Biochemist: The target is a DUF4258 domain-containing protein from Candidatus Woesearchaeota archaeon: MEIIFTIHAELRLKRRKILPEEVMDAVKYPEKTIKKQGKYYYQKKLNRGMIEIVCEKTENSLNIITVYWL

The starting nanobody, numbered sequentially along its chain, is: QVQLVESVGGLVQPGDSLRLSCAASGPLPRNPPMAWFRQVPGKEREFVSHIFFAGHIVYADSVEGRFTISRDSAKRTVYLQMNTLAPEDTAAYYCAAVKSSRYSFSAPSSYASWGQGTLVTVSS

Structural biologist: Every structure and every verdict on binding here comes from prediction, not measurement.

Biochemist: The first mutant has tyrosine in place of the binder's Arg102, a CDR3 residue that rests against the target's Ile4 and Thr6 and hydrogen-bonds to Asn63. What happens?

Structural biologist: Computed binding goes down, and no reliable pose emerges. Tyrosine may lack the flexible reach to serve both roles. The start remains our working design.

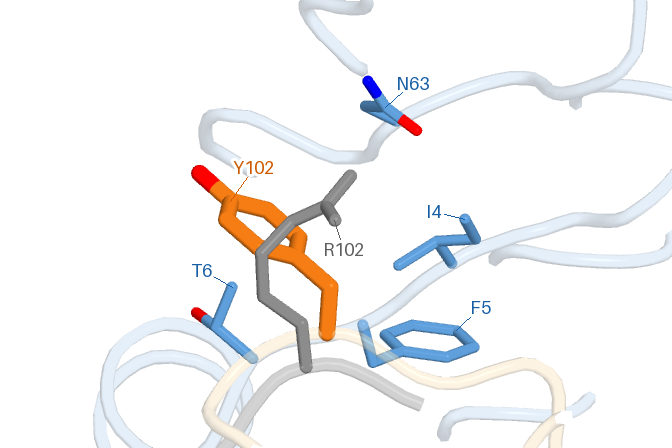
Tyrosine (orange) in place of Arg102 (gray), with target Ile4, Thr6 and Asn63 (blue). Each close-up shows one of several predicted models, with close polar atoms joined by dashes; a bond that most other predictions lack is treated as absent in the text.

Biochemist: What about tyrosine in place of Ser109, which only grazes the target's Glu2 from CDR3?

Structural biologist: Computed binding stays about level. The ring settles against Glu2, but this peripheral contact seems to add little, so serine stays.

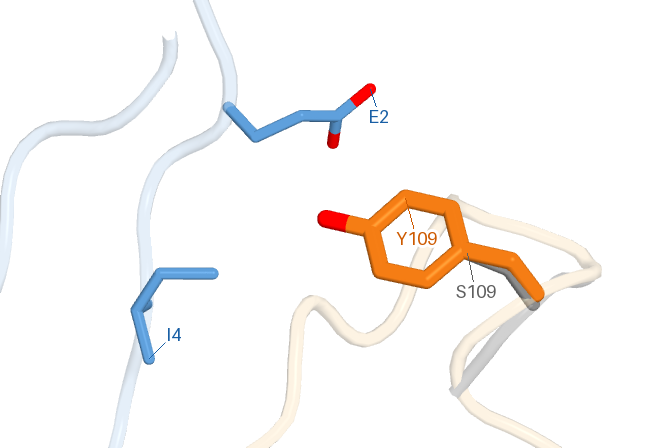
Tyrosine in place of Ser109, with target Glu2 and Ile4.

Biochemist: Take threonine in place of Ile57 and glutamate in place of Ser101. Ile57, in CDR2, brushes the target's Glu21, while Ser101 forms a backbone-to-backbone hydrogen bond with its Ile7.

Structural biologist: The modelled interface is essentially unchanged, and neither is kept. Thr57 remains marginal, and Glu101 preserves the bond while leaning on Ile7. A main-chain bond can plausibly tolerate different side chains.

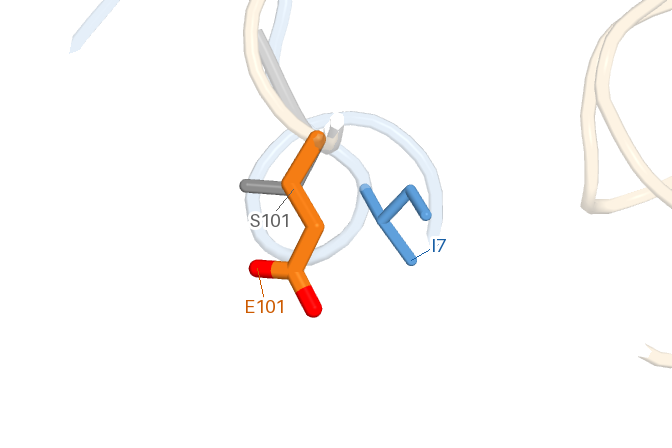
Glutamate in place of Ser101, with target Ile7.

Biochemist: And isoleucine in place of Phe105, the CDR3 ring lying against the target's Phe5 and Met24?

Structural biologist: It is expected to make little difference, though the pose is too uncertain to describe. Another hydrophobic side chain may suffice, but we retain phenylalanine.

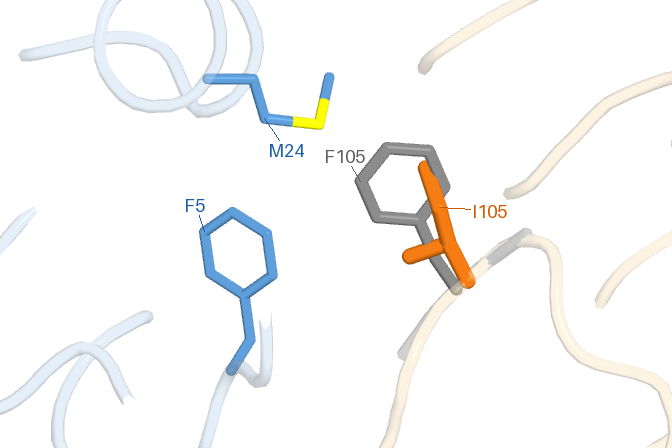
Isoleucine in place of Phe105, with target Phe5 and Met24.

Biochemist: Now leucine in place of Phe52, with aspartate in place of Tyr103. Phe52, in CDR2, touches the target's Glu10 and Pro20. Tyr103 pairs backbones with its Phe5 and hydrogen-bonds to Glu10.

Structural biologist: The pair is expected to hurt, so we drop it. Without a trustworthy pose, and with two rings removed together, I cannot assign the blame.

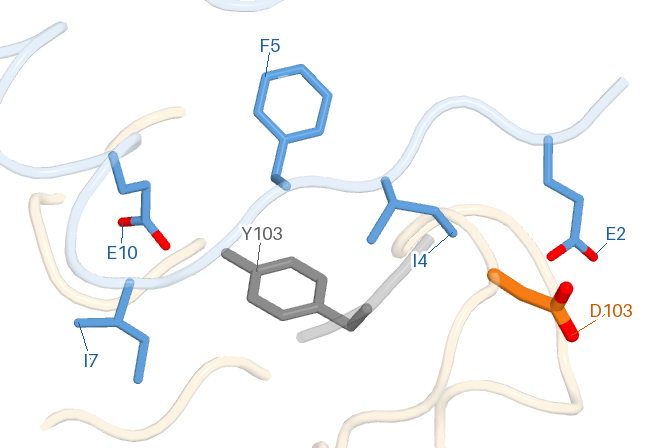
Aspartate in place of Tyr103, overlaid on the earlier pose, with target Phe5 and Glu10.

Biochemist: How does tyrosine in place of Ala54 fare? That CDR2 alanine touches the target's Lys14, and its backbone hydrogen-bonds to Glu10 and Lys14.

Structural biologist: The modelled interface improves, making this the working design. Tyr54 lies against Lys14, although those backbone bonds disappear. The binder's Phe53 trades its backbone bond to Glu10 for packing, and Ser109 bonds to target Glu2. A broad ring probably covers lysine's long carbon chain better than a methyl group does.

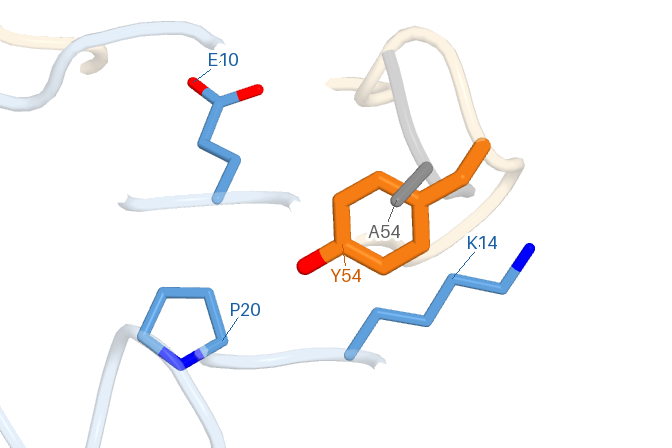
Tyrosine in place of Ala54, with target Glu10, Lys14 and Pro20.

Biochemist: Suppose we add only aspartate in place of Tyr103, which still bonds to the target's Phe5 and Glu10 and now also leans on Glu10.

Structural biologist: Computed binding hardly moves. The pose shifts, with Asp103 bonding to the target's Ile3 backbone and touching Met24, while the binder's Ser101 loses its bond to Ile7. The new contacts may offset that loss and the nearby negative charge of target Glu2. Tyrosine stays.

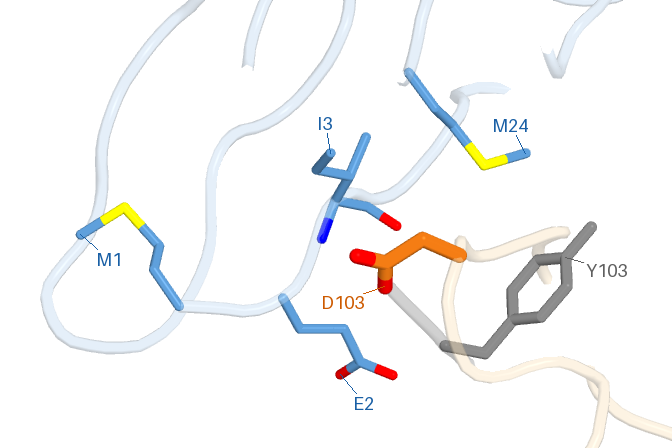
Aspartate in place of Tyr103, with the old binder overlaid on the new pose, beside target Glu2, Ile3 and Met24.

Biochemist: What of aspartate in place of Phe52, the ring against the target's Glu10 and Pro20?

Structural biologist: Computed binding goes down sharply, and we discard it. No dependable pose results, but losing a ring and putting a negative charge near Glu10 are both plausible costs.

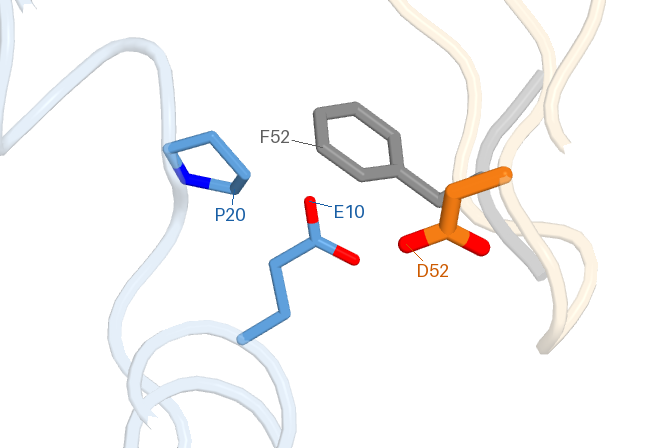
Aspartate in place of Phe52, overlaid on the earlier pose, with target Glu10 and Pro20.

Biochemist: Next is phenylalanine in place of His56. This CDR2 histidine contacts the target's Leu19 and Pro20 and hydrogen-bonds to Glu21.

Structural biologist: That is expected to help greatly, and it becomes the working design. Phe56 gives up the Glu21 bond but nestles among Glu10, Leu13, Lys14, Leu19 and Pro20. The binder's Phe52 also reaches target Phe5, while Tyr103 loses its bond to Glu10. Leucines, proline and the carbon stems of charged residues seem to form a patch that prefers a nonpolar ring.

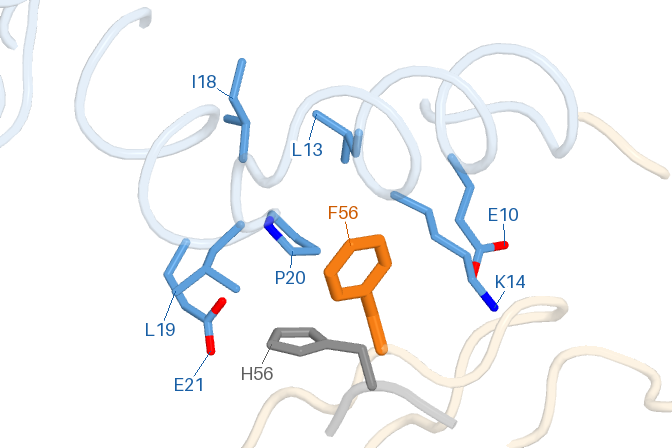
Phenylalanine in place of His56, with target Glu10, Leu13, Lys14, Leu19, Pro20 and Glu21.

Biochemist: Consider histidine in place of Phe53, plus threonine in place of Ile57. Phe53 rests on the target's Ile7, its backbone again bonded to Glu10, and Ile57 just skims Glu21.

Structural biologist: Computed binding goes up, so both join the working design. Each keeps its predecessor's contacts. The binder's Tyr103 gains packing on target Phe5, while Gly55 and Ser101 lose backbone bonds. These changes don't explain the gain, and neither replacement can be credited separately.

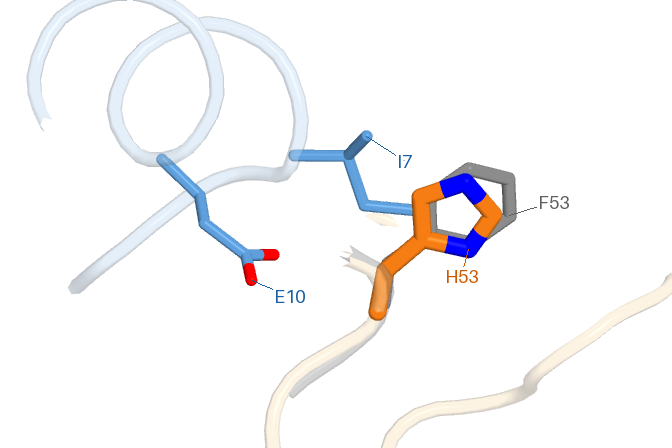
Histidine in place of Phe53, with target Ile7 and Glu10.

Biochemist: And tryptophan in place of Pro32, with serine in place of Ala107? Pro32, in CDR1, has no consistent target contact, and Ala107, in CDR3, scarcely reaches the target's Glu2.

Structural biologist: Together they are expected to help, and both enter the working design. Trp32 meets target Ile7, and Ser107 hydrogen-bonds to Glu2. The binder's Pro33 and Ser101 also close around Ile7, with Ser101 regaining its backbone bond. Either the hydrophobic cover or the new hydroxyl could contribute.

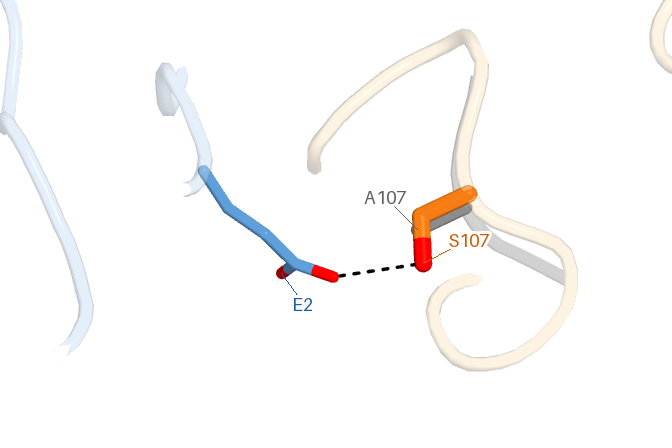
Serine in place of Ala107, with target Glu2.

Biochemist: What does leucine in place of Trp32 do, given that the tryptophan lies on the target's Ile7?

Structural biologist: The modelled interface deteriorates. Leu32 makes no lasting contact, and neighbouring Pro33 loses Ile7 too. Tryptophan stays, its large ring apparently spanning a gap that leucine and proline cannot.

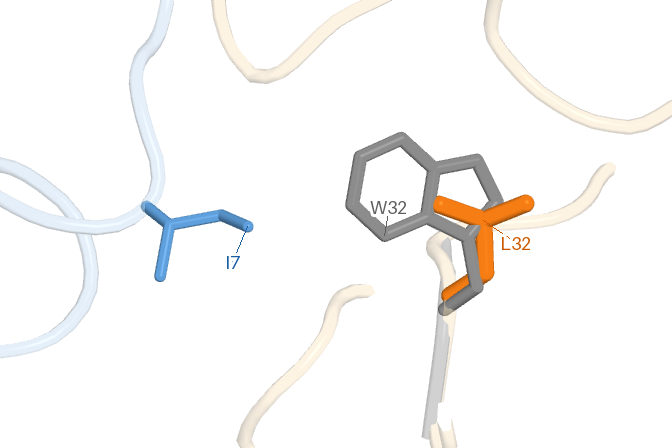
Leucine in place of Trp32, with target Ile7.

Biochemist: How about arginine in place of Tyr54? By now that tyrosine lies against the target's Glu10, Leu11 and Lys14, with a backbone bond to Glu10.

Structural biologist: It is expected to hurt badly, so tyrosine remains. Arg54 holds on to Glu10 and Leu11 but loses Lys14. Arginine probably covers the lysine poorly, and their positive charges may repel.

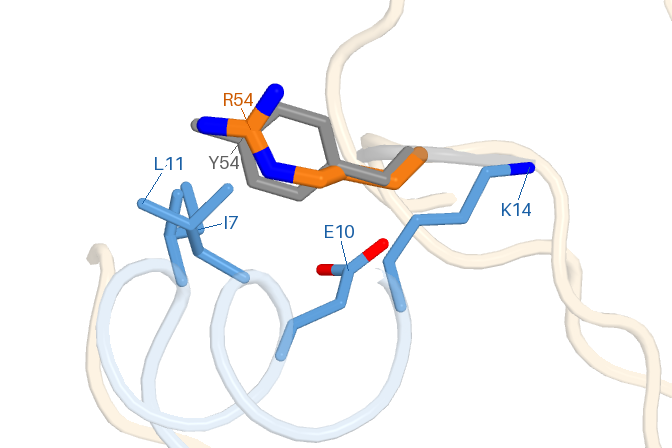
Arginine in place of Tyr54, with target Glu10, Leu11 and Lys14.

Biochemist: Then threonine in place of Phe56, and histidine in place of Arg102. Phe56 covers the target patch around Leu13 and Leu19, while Arg102 touches Ile4 and Thr6 and bonds to Asn63.

Structural biologist: Computed binding goes down steeply, and neither is adopted. Thr56 hydrogen-bonds to Glu10 but abandons Leu13, Lys14 and Leu19. His102 keeps the packing without the Asn63 bond, and the binder's Trp32, Pro33 and Ser101 lose contacts with Ile7. New polar bonds apparently cannot cover these losses, though either replacement could be responsible.

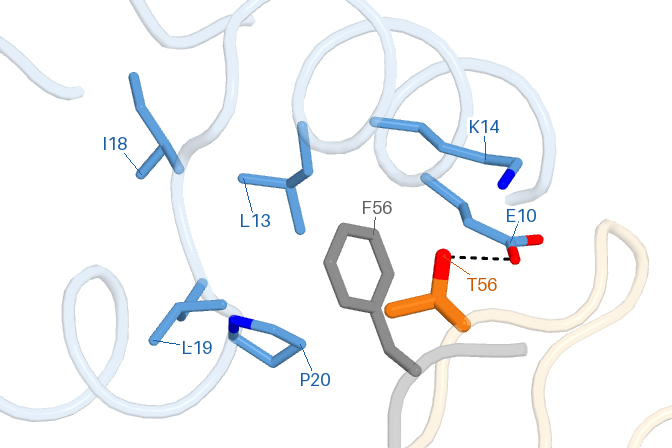
Threonine in place of Phe56, with target Glu10, Leu13, Lys14, Leu19 and Pro20.

Biochemist: What about tyrosine in place of Phe52, with glycine in place of Phe56? Phe52 touches the target's Phe5, Glu10 and Pro20, and Phe56 occupies the adjoining leucine patch.

Structural biologist: The modelled interface deteriorates severely, leaving no credible pose, and both phenylalanines stay. Glycine presumably leaves the patch bare, but the added hydroxyl at 52 cannot be judged separately.

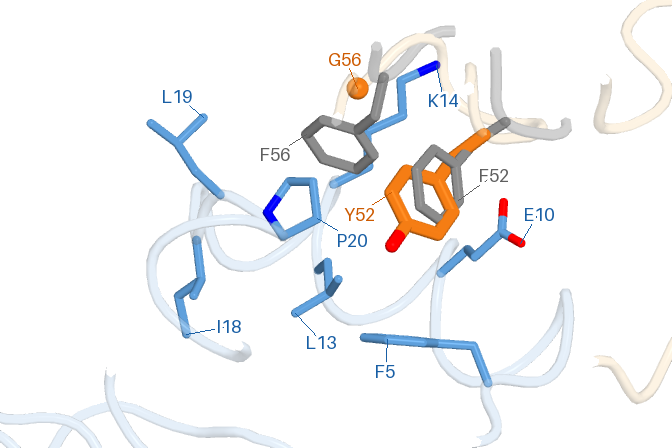
Tyrosine in place of Phe52 and glycine in place of Phe56, with target Phe5, Glu10, Leu13, Leu19 and Pro20.

Biochemist: Take asparagine in place of Ser101 and aspartate in place of Phe105. Ser101 touches and bonds to the target's Ile7, and Phe105 lies on its Phe5 and Met24.

Structural biologist: Computed binding goes down a long way, so we pass over both. The pose is unresolved. A charge against that greasy surface is a plausible cause, since isoleucine seemed tolerable, but Asn101 may contribute.

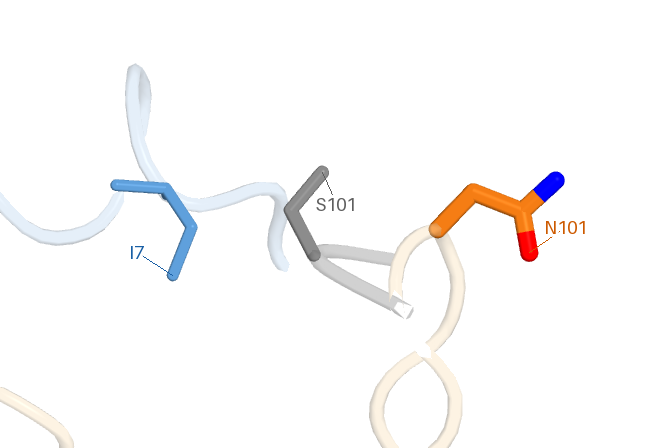
Asparagine in place of Ser101, with target Ile7.

Biochemist: And isoleucine in place of Tyr54, the ring over the target's Glu10, Leu11 and Lys14?

Structural biologist: This is expected to hurt considerably, and we keep tyrosine. Ile54 retains those contacts, yet the binder's Phe56 loses Glu10, Leu13 and Lys14. Tyrosine may help seat its neighbour in a way that a branched side chain cannot.

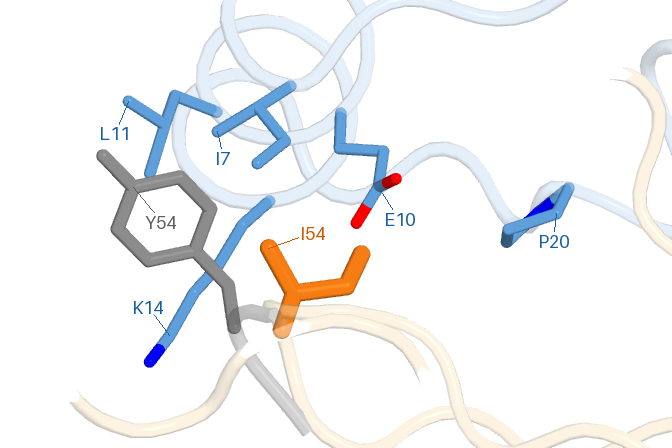
Isoleucine in place of Tyr54, with target Glu10, Leu11 and Lys14.

Biochemist: What happens with just leucine in place of Phe52, which spans the target's Phe5, Glu10 and Pro20?

Structural biologist: The modelled interface deteriorates markedly, so phenylalanine stays. Leu52 touches only Glu10, suggesting that hydrophobicity without the ring's breadth is insufficient.

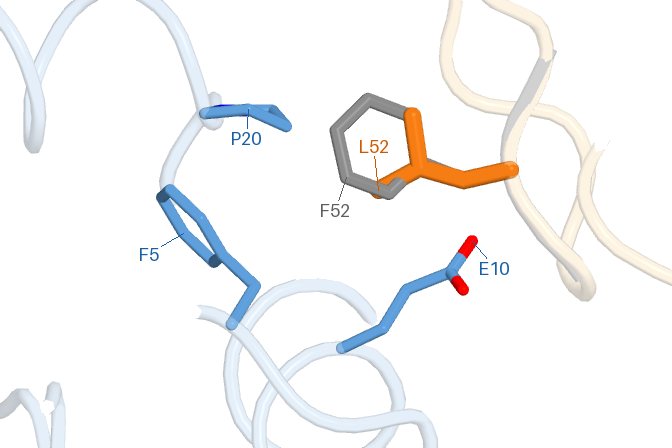
Leucine in place of Phe52, with target Phe5, Glu10 and Pro20.

Biochemist: Which design comes out best overall?

Structural biologist: The working design carrying Trp32, His53, Tyr54, Phe56, Thr57 and Ser107. Its computed binding is far above the start's, and its interface is predicted with confidence. Its sequence is: QVQLVESVGGLVQPGDSLRLSCAASGPLPRNWPMAWFRQVPGKEREFVSHIFHYGFTVYADSVEGRFTISRDSAKRTVYLQMNTLAPEDTAAYYCAAVKSSRYSFSSPSSYASWGQGTLVTVSS

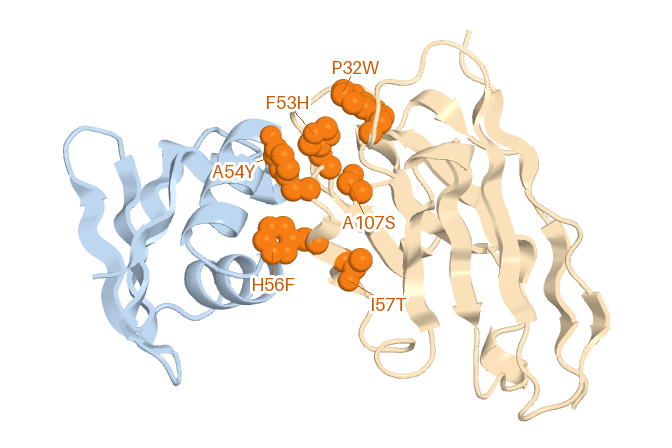
The whole final complex, with the target pale blue, the binder pale orange and the side chains that differ from the start as orange spheres.

Biochemist: So what does this target want from a binder?

Structural biologist: The predictions favor aromatic cover, especially from CDR2. The binder's Phe52 bridges target Phe5, Glu10 and Pro20, Tyr54 lies over Leu11 and Lys14, and Phe56 fills the patch around Leu13 and Leu19. From CDR1, a large ring at 32 reaches target Ile7.

In CDR3, they favor keeping Arg102 along target Ile4, Thr6 and Asn63, and probably a hydrophobic residue at 105 against Phe5 and Met24. Binder positions 101 and 103 supply backbone bonds and appear more tolerant. His53, Thr57 and Ser107 come from successful pairs, so their individual worth is uncertain.

The predictions argue against smaller or charged replacements for the rings at 52 and 54, leucine at 32 and tyrosine at 102. At 56, they favor nonpolar packing even at the price of a hydrogen bond.